# Shaping a nanobody against small ubiquitin-like modifier 1

The target was small ubiquitin-like modifier 1, a eukaryotic protein that cells attach to other proteins to regulate them. The site lay where its β-sheet meets an α-helix.

Target sequence: MSETPADNHNGEQEQQQENKDQDQPQSLQLKVKNAEGKEVMFKLKRGTPLRKLMDAYCTREGLPSDGVRFLYDGERINRDSTPQELDMQDQDEIDALVEQTGGCGLF

Starting nanobody sequence: ELQLVESGGGLVQAGGSLTVSCAASGFGYIIFRMGWSRQAPGKERELVAAINRGGSTNYADTVKGRFTISRDNAKNTLYLQMNSLKPEDTAMYYCAADAIRYRGNIIEIGEYWGQGTQVTVSG

Predicted structure:
């Protein structure tokens, strides 16, 4: 029973640290570009839900939090998606299109 | 570095009320979302309430109608008013913030947490 922890002590922690250091940039820079060609550069971790980038952008631009459609490679980004899940690369672009989403009125 | 410090926790009888608060400090940060999460012993941390910079709020179903989140932007302080407390509300309550920091023309997005304040509801 008490023998199991000794194996974890030996090496797995060291290997995991080196693997983290070697290969995976934890952050990337993403460029958000609006219809007028204005660009805003964000830095975030690859595991960060993109809703945080979307909300930060809307706050900076004075826009309602659901008033902008964000596209990556022409496809709408789900708010809970992460750069890791979408295989985004450093310096990739996100299009920000001001949308007249139907938040007002029930129609 | 953005720091979040909670206060106001304590022991309260079931049915009672308590307010917890969170003071944010740090240069060069703009906070665009703040919130409260809680973790009871043996359970996963869960979101309790959040408030965006524009004032919109979101609550967990288990606290809706009993808890009120608010923010004093001038003091950079977040509050959670907890009414009609139940023993199952017993938990460590953590303040969290999503904030940006400018580094030249790059906007760095970060998530920040406080150390927590204990709320215990005896019943």
């Amino acid at each position: 029973m008490s023998e199991t922890p000794a194996d974890n002590h030996n090496g797995e922690q060291e290997q995991q640290q080196e693997n983290k250091d070697q290969d995976q940039p934890q952050s990337l820079q993403l460029k958000v570009k609006n219809a007028e060609g204005k660009e805003v550069m964000f830095k975030l971790k690859r595991g960060t839900p993109l809703r945080k980038l979307m909300d930060a952008y809307c706050t900076r631009e004075g826009l309602p939090s659901d008033g902008v459609r964000f596209l990556y490679d022409g496809e709408r980004i789900n708010r809970d998606s992460t750069p890791q899940e979408l295989d985004m690369q450093d310096q990739d672009e996100i299009d920000a299109l001001v949308e007249q989403t139907g938040g007002c009125g029930l129609f | 570095e953005l720091q979040l410090v909670e206060s106001g926790g304590g022991l309260v009888q079931a049915g009672g009320s308590l307010t917890v608060s969170c003071a944010a400090s740090g240069f060069g940060y703009i906070i665009f979302r703040m919130g409260w999460s809680r973790q009871a012993p043996g359970k996963e941390r869960e979101l309790v309430a959040a408030i965006n910079r524009g004032g919109s709020t979101n609550y967990a179903d288990t606290v809706k109608g009993r808890f009120t989140i608010s923010r004093d932007n001038a003091k950079n302080t977040l509050y959670l008013q907890m009414n009609s407390l139940k023993p199952e509300d017993t938990a460590m309550y953590y303040c969290a913030a999503d904030a940006i920091r400018y580094r030249g023309n790059i906007i760095e997005i970060g998530e920040y947490w406080g150390q927590g304040t204990q709320v215990t509801v005896s019943g």

Residues are numbered sequentially along each chain, not by an antibody convention. The target's strands contributed Gln29 and Val40 through Leu44 to the site, and its helix contributed Lys52, Leu53, Asp55, Ala56, Thr59 and Arg60. The nanobody met this surface with its CDR1 and CDR3 loops.

However plausible, the structures and binding effects described here were computed, not measured. Each variant was built on and compared with the template, meaning the best design up to that point.

## The helix face and the groove beside it

The first variant had tyrosine in place of Phe32 and lysine in place of Asn58. Its predicted hold on the target was far looser. In CDR1, Phe32 had rested against the target's Lys52, Asp55, Ala56 and Thr59, whereas tyrosine only grazed Lys52 in a shifted pose. Position 58, in CDR2, made no lasting contact in either form. This variant alone could not separate the two mutations.

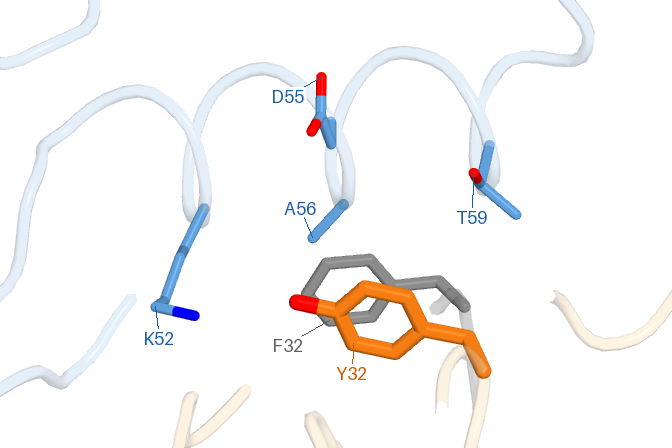
Tyrosine (orange) in place of Phe32 (gray), with target Lys52, Asp55, Ala56 and Thr59 in blue. Each close-up shows one of several predicted models, with close polar atoms joined by dashes; only those that persist from model to model count as bonds in the text.

With tyrosine in place of Ile109, predicted binding was much worse. This CDR3 isoleucine had nestled among the target's Phe42, Leu44, Lys52, Leu53 and Ala56, while its backbone hydrogen-bonded to that of Lys43. The variant could not be placed reliably, perhaps because the groove between strand and helix had no room for a ring.

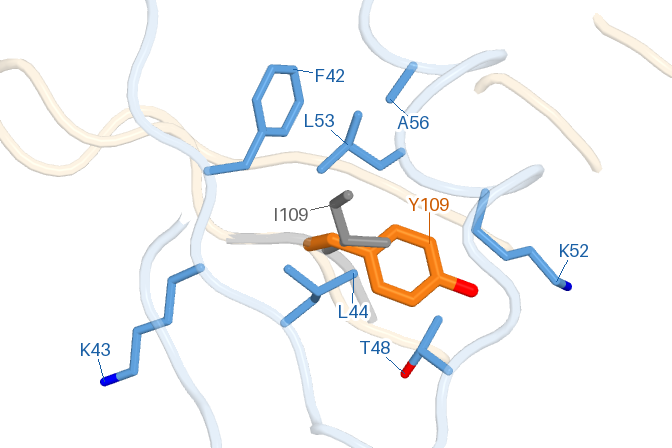
Tyrosine in place of Ile109, with target residues including Phe42, Leu44, Leu53 and Ala56.

The affinity of a variant with methionine in place of Ile109 was estimated to be far below the template's. Again, no dependable binding arrangement emerged. Methionine is hydrophobic and similar in volume to isoleucine, so the groove probably favored a compact, branched shape as well as nonpolar character.

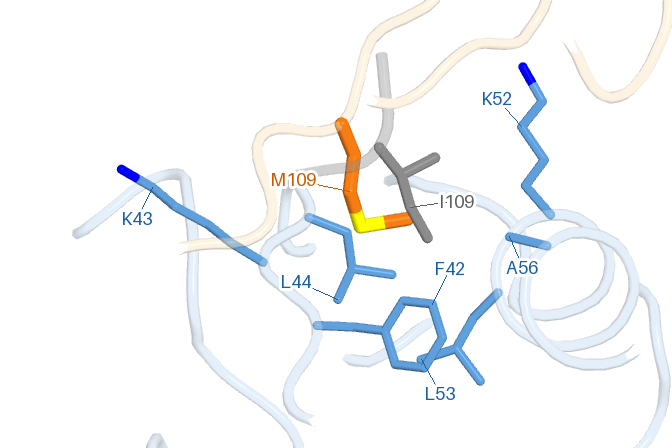
Methionine in place of Ile109, laid onto the template's pose near target Phe42, Leu44, Leu53 and Ala56.

Lysine in place of Arg53 was judged to make little difference to predicted binding. This CDR2 arginine had only brushed the target's Thr59, and lysine kept the charge without forming a steady contact. There was apparently little to lose, and the template was retained.

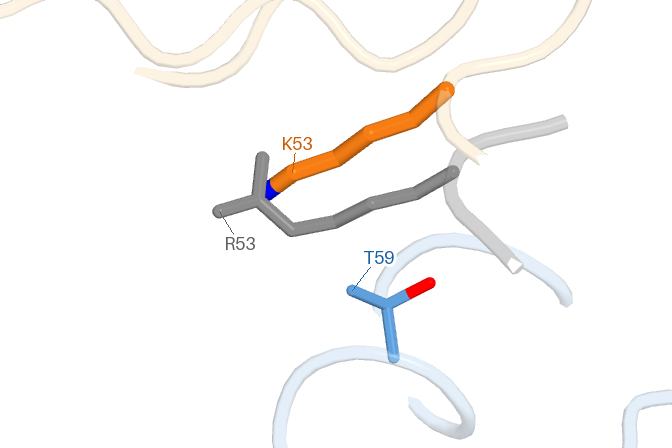
Lysine in place of the binder's Arg53, with target Thr59.

Tyrosine in place of Phe32, now on its own, brought a predicted loss of engagement. The ring still lay against the target's Asp55, Ala56 and Thr59, but packing against Lys52 gave way to a hydrogen bond with its backbone, and the pose moved. Accommodating the hydroxyl may have cost more than the bond returned. The loss was milder than in the first variant, suggesting that the binder's Lys58 had added to the damage there.

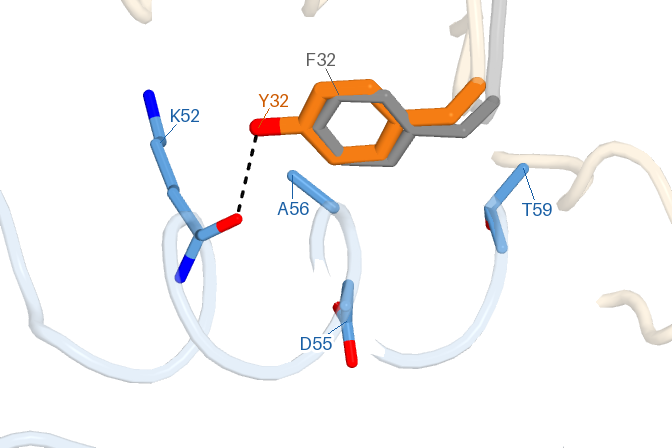
Tyrosine in place of Phe32, with target Lys52, Asp55, Ala56 and Thr59.

## CDR3 across the strand and the charged helix residues

The next mutation put methionine in place of Tyr102, and the modelled hold was looser. Both side chains made only glancing contact with the target's Arg60, so the contacts did not explain the difference.

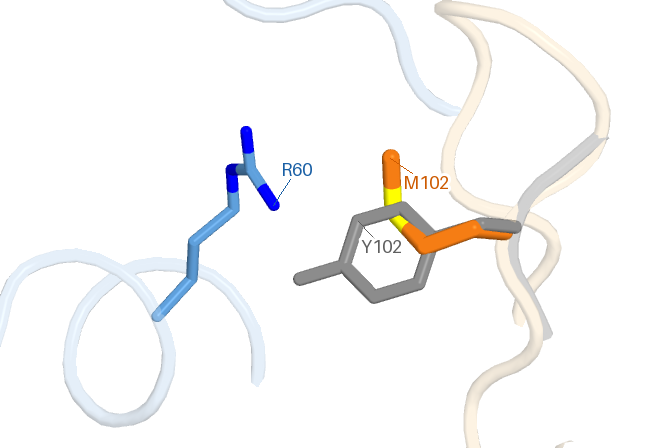
Methionine in place of Tyr102, with target Arg60.

With tryptophan in place of Ile106, binding was predicted to be worse. Tryptophan lay against the target's Met41 and Lys43 as isoleucine had, but the pose changed, bringing the binder's Ile100 onto target Ala56 and its Tyr102 onto target Arg60. The bulky ring may have forced a poorer overall fit, which these added contacts did not offset.

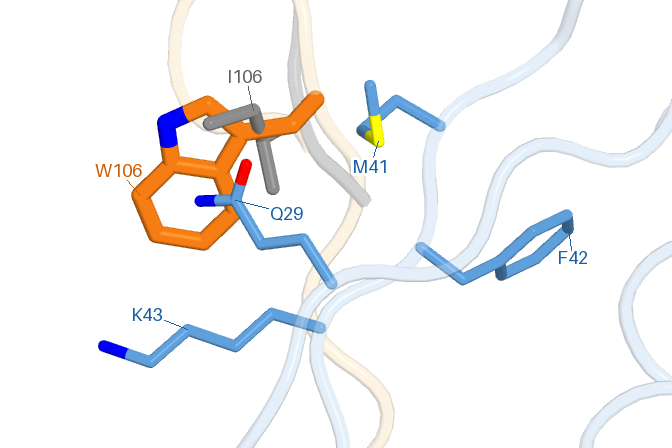
Tryptophan in place of Ile106, with target Gln29, Met41, Phe42 and Lys43.

A variant with lysine in place of Phe32 and tryptophan in place of Ile109 had an estimated affinity far below the template's. The original residues had covered the helix face and filled the groove, and without them no trustworthy pose was found. A positive charge near target Lys52 and an oversized ring in the groove were both plausible causes.

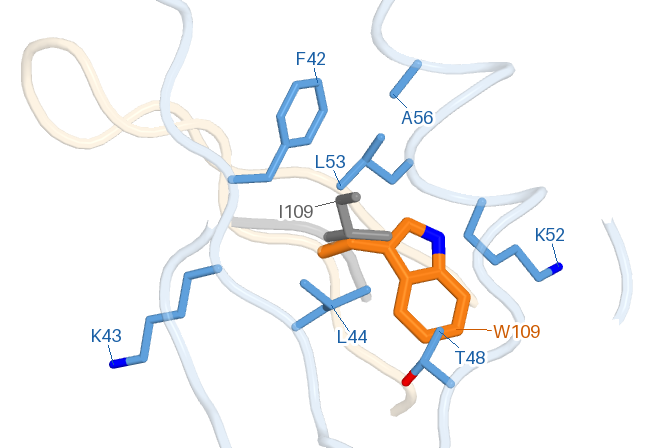
Tryptophan in place of Ile109, with target residues including Phe42, Leu44, Lys52 and Leu53.

Arginine in place of Glu111 was computed to be strongly detrimental. The glutamate had formed a salt bridge with the target's Lys52, and the variant's position on the target became uncertain. Reversing the charge probably turned an attraction into a repulsion.

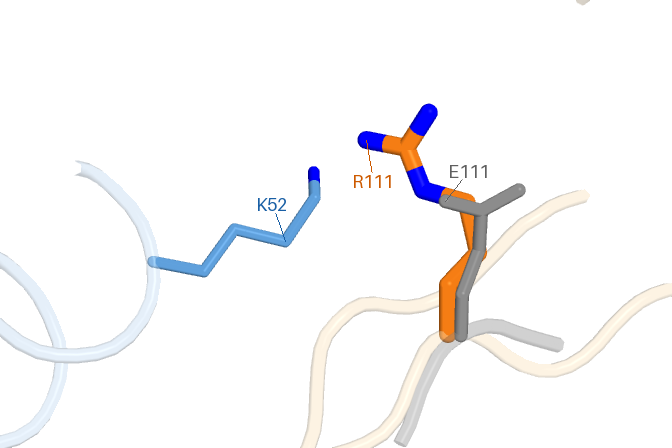
Arginine in place of Glu111, with target Lys52.

The predicted outcome of phenylalanine in place of Tyr102 was a large loss. Yet phenylalanine packed against the target's Arg60, which tyrosine had scarcely reached. Both replacements tried here lacked the hydroxyl, hinting that it mattered, although the target contacts did not reveal how.

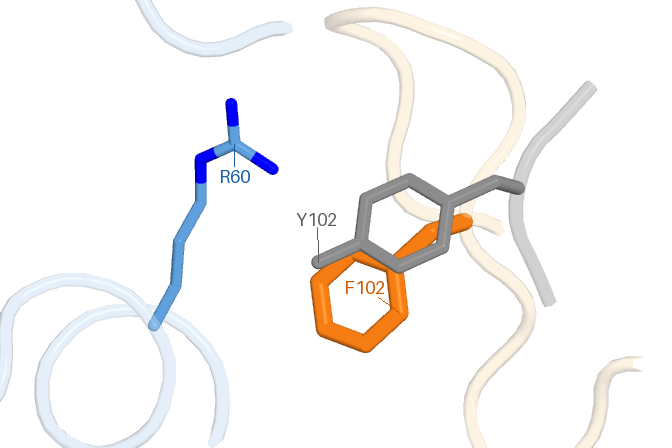
Phenylalanine in place of Tyr102, with target Arg60.

Alanine in place of Asp98 was combined with aspartate in place of Glu111, and the expected hold was far looser. Both original residues had formed salt bridges with target Lys52, and the variant had no well-defined pose. One mutation removed a charge and the other shortened a side chain's reach, so either or both could have been responsible.

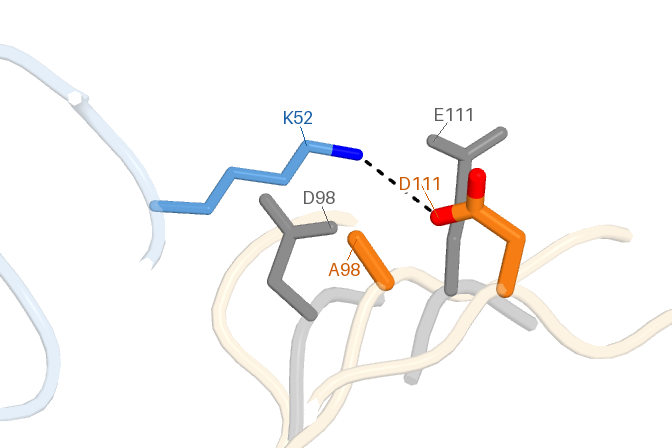
Alanine in place of Asp98 and aspartate in place of Glu111, with target Lys52.

With threonine in place of Asp98, computed binding was much worse. Aspartate had both leaned against target Lys52 and paired with its charge, whereas the variant could not be positioned with confidence. Threonine is polar but neutral, so the result suggested that the binder's Glu111 alone was not a sufficient partner for this lysine.

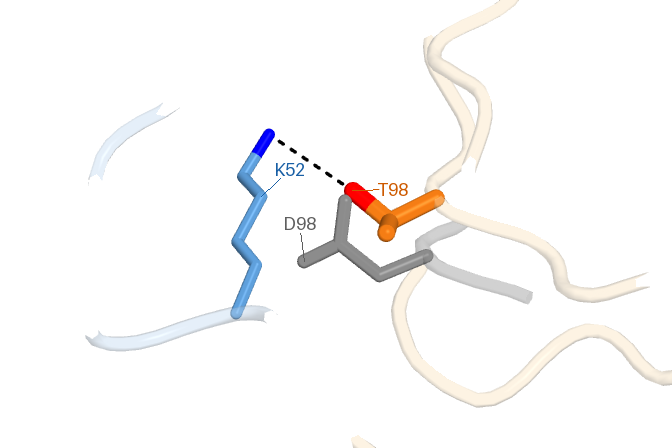
Threonine in place of Asp98, with target Lys52.

Affinity with valine in place of Arg101 was estimated to be far lower than the template's. Neither residue touched the target consistently, but the nanobody shifted. Its Glu108 gained a salt bridge to target Lys43, while its Phe32, Asp98 and Ile106 lost their packing against target Ala56, Lys52 and Lys43, respectively. Arg101 may have supported the interface indirectly by shaping CDR3.

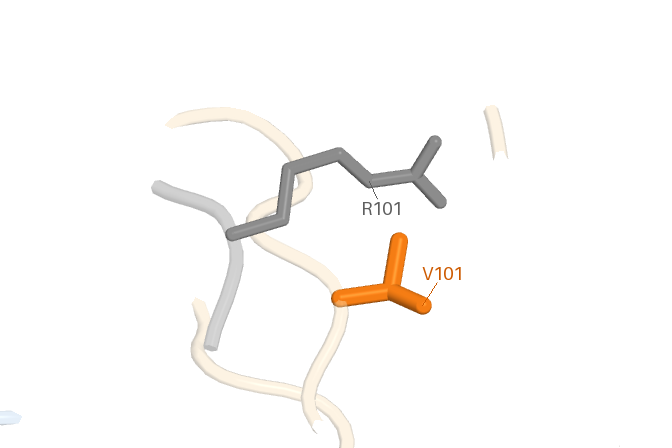
Valine in place of Arg101, with no target residue near enough to be drawn.

## The strand surface and the end of the helix

Glycine in place of Asn105, together with valine in place of Ile106, was predicted to be beneficial. Position 105 skimmed the target's Met41 both before and after. Valine kept the packing against target Met41 and Lys43 and extended it to Gln29 and Phe42. A smaller side chain may have let the loop settle closer, or glycine may have eased a backbone turn, but neither mutation was tested alone. Both were carried into the new template.

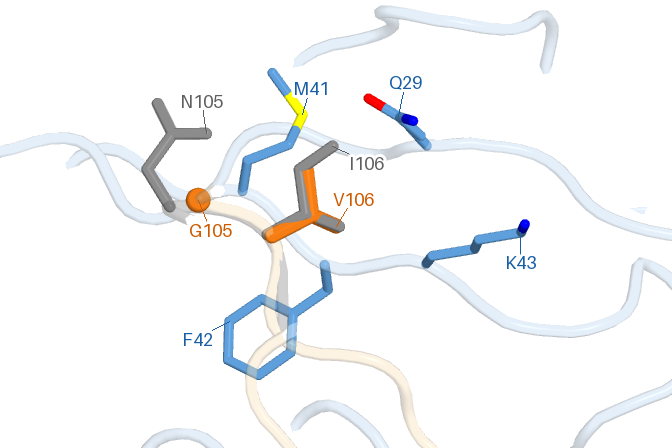
Glycine in place of Asn105 and valine in place of Ile106, with target Gln29, Met41, Phe42 and Lys43.

Methionine in place of Ile100 brought an improvement in modelled engagement. Isoleucine had hardly met the target's Ala56, whereas methionine lay along Ala56, Thr59 and Arg60. Its longer, flexible chain probably reached helix surface that the branched residue could not. Although the binder's Ile109 lost its packing against target Leu44, this variant became the template.

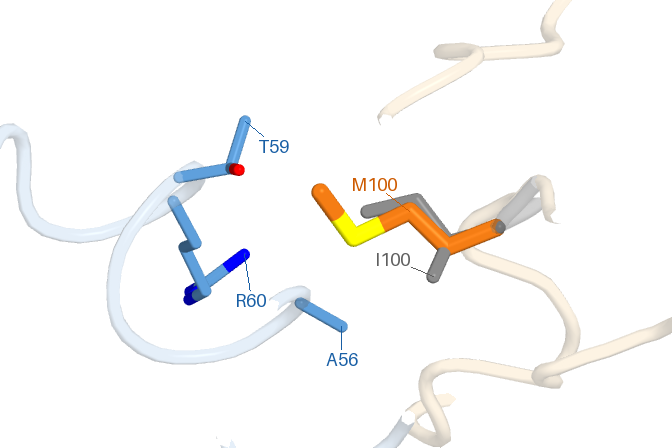
Methionine in place of Ile100, with target Ala56, Thr59 and Arg60.

## Around the target's Lys52

The next variant had leucine in place of Arg53 and glycine in place of Asp98. Its predicted hold was far looser than the new template's. The binder's position 53 still only brushed target Thr59, but glycine lost both the packing and the salt bridge with target Lys52, and the pose moved. The earlier threonine variant made the missing aspartate the likelier cause, though leucine could have contributed.

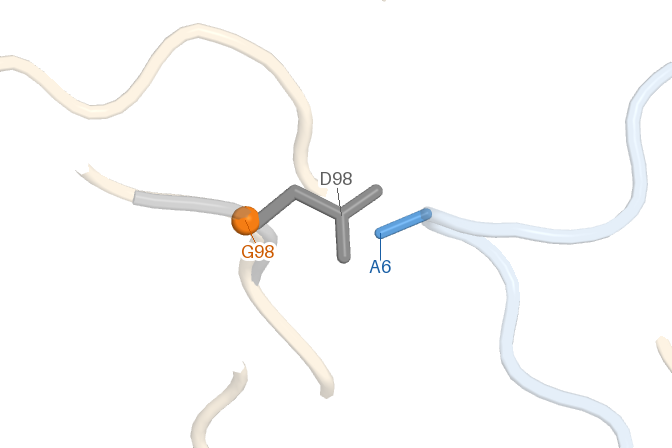
Glycine in place of Asp98, with the old binder laid onto the new pose and target Ala6 drawn.

With valine in place of Phe32 and aspartate in place of Ile109, binding was expected to be much worse. No credible pose replaced the original contacts with helix and groove. Valine offers less surface than phenylalanine, and burying a carboxylate among nonpolar residues is costly, so both mutations may have hurt.

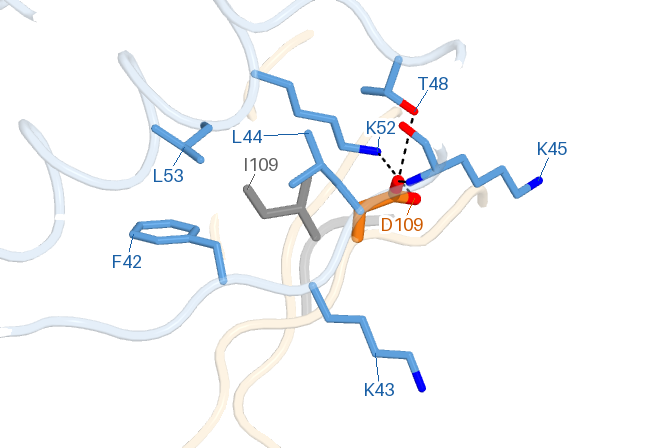
Aspartate in place of Ile109, with target residues including Phe42, Leu44, Lys52 and Leu53.

The variant with tyrosine in place of Glu111 had a lower estimated affinity than the template. The salt bridge to target Lys52 dwindled to a faint contact. The penalty was milder than arginine's on the earlier template, consistent with a lost charge costing less than a reversed one.

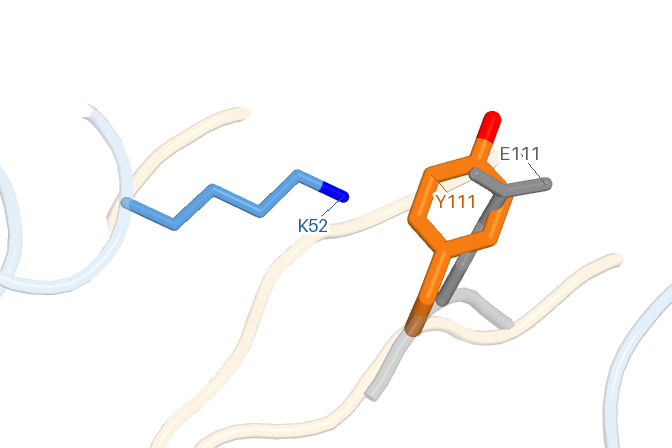
Tyrosine in place of Glu111 near target Lys52, with the old binder laid onto the new pose.

Methionine in place of Phe32 was judged detrimental to predicted binding. It preserved packing against the target's Asp55 and Ala56 but not against Lys52 or Thr59. A slender chain apparently covered this face of the helix less well than a flat ring.

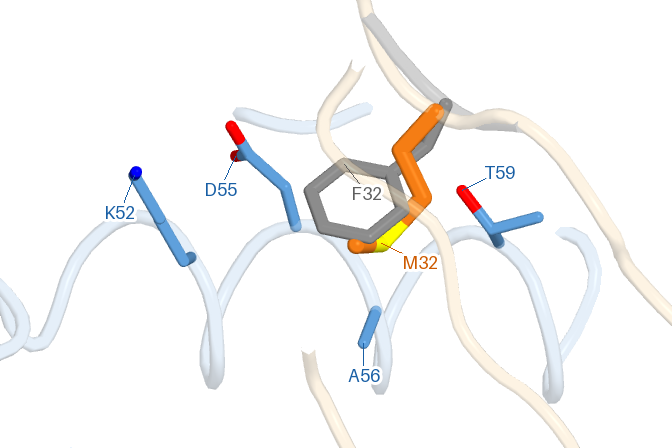
Methionine in place of Phe32 near target Lys52, Asp55, Ala56 and Thr59, with the old binder laid onto the new pose.

## The interface as a whole

The best design carried methionine in place of Ile100, glycine in place of Asn105 and valine in place of Ile106. It was predicted to bind far better than the starting nanobody, and its interface was modelled with confidence.

Final sequence: ELQLVESGGGLVQAGGSLTVSCAASGFGYIIFRMGWSRQAPGKERELVAAINRGGSTNYADTVKGRFTISRDNAKNTLYLQMNSLKPEDTAMYYCAADAMRYRGGVIEIGEYWGQGTQVTVSG

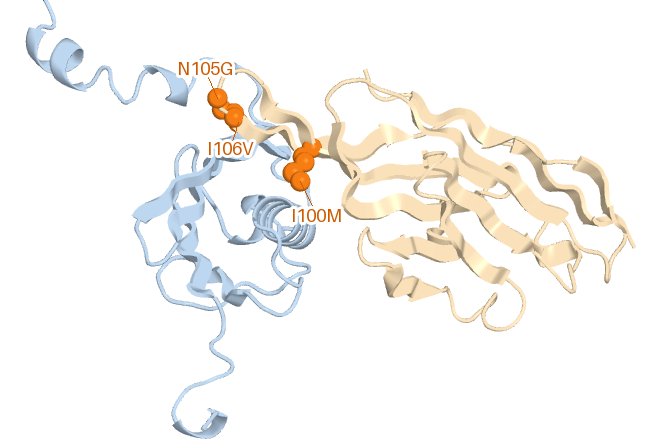
The final complex, with the target pale blue, the binder pale orange and the side chains that differ from the start as orange spheres.

The predictions favored a binder that paired its backbone with the target's strand while covering the adjacent helix. The binder's Ile107 hydrogen-bonded to the backbone of target Met41 and Lys43 and packed against Val40, Phe42 and Arg60, while its Glu108 rested on target Lys43. Neither position was varied, so their preferences remained untested.

Among the binder positions explored, the predictions favored a branched, nonpolar isoleucine at 109 for the groove, a plain phenyl ring at 32 for the helix face, and acidic residues at both 98 and 111 for target Lys52. The gains came from a long, flexible methionine at 100 and from the small pairing of glycine and valine at 105 and 106.

They disfavored large rings at 106 or 109, even modest departures from Phe32 or Ile109, and loss or reversal of either negative charge. They also argued for keeping the binder's Arg101 and Tyr102, whose replacement was costly even though they made little or no contact with the target.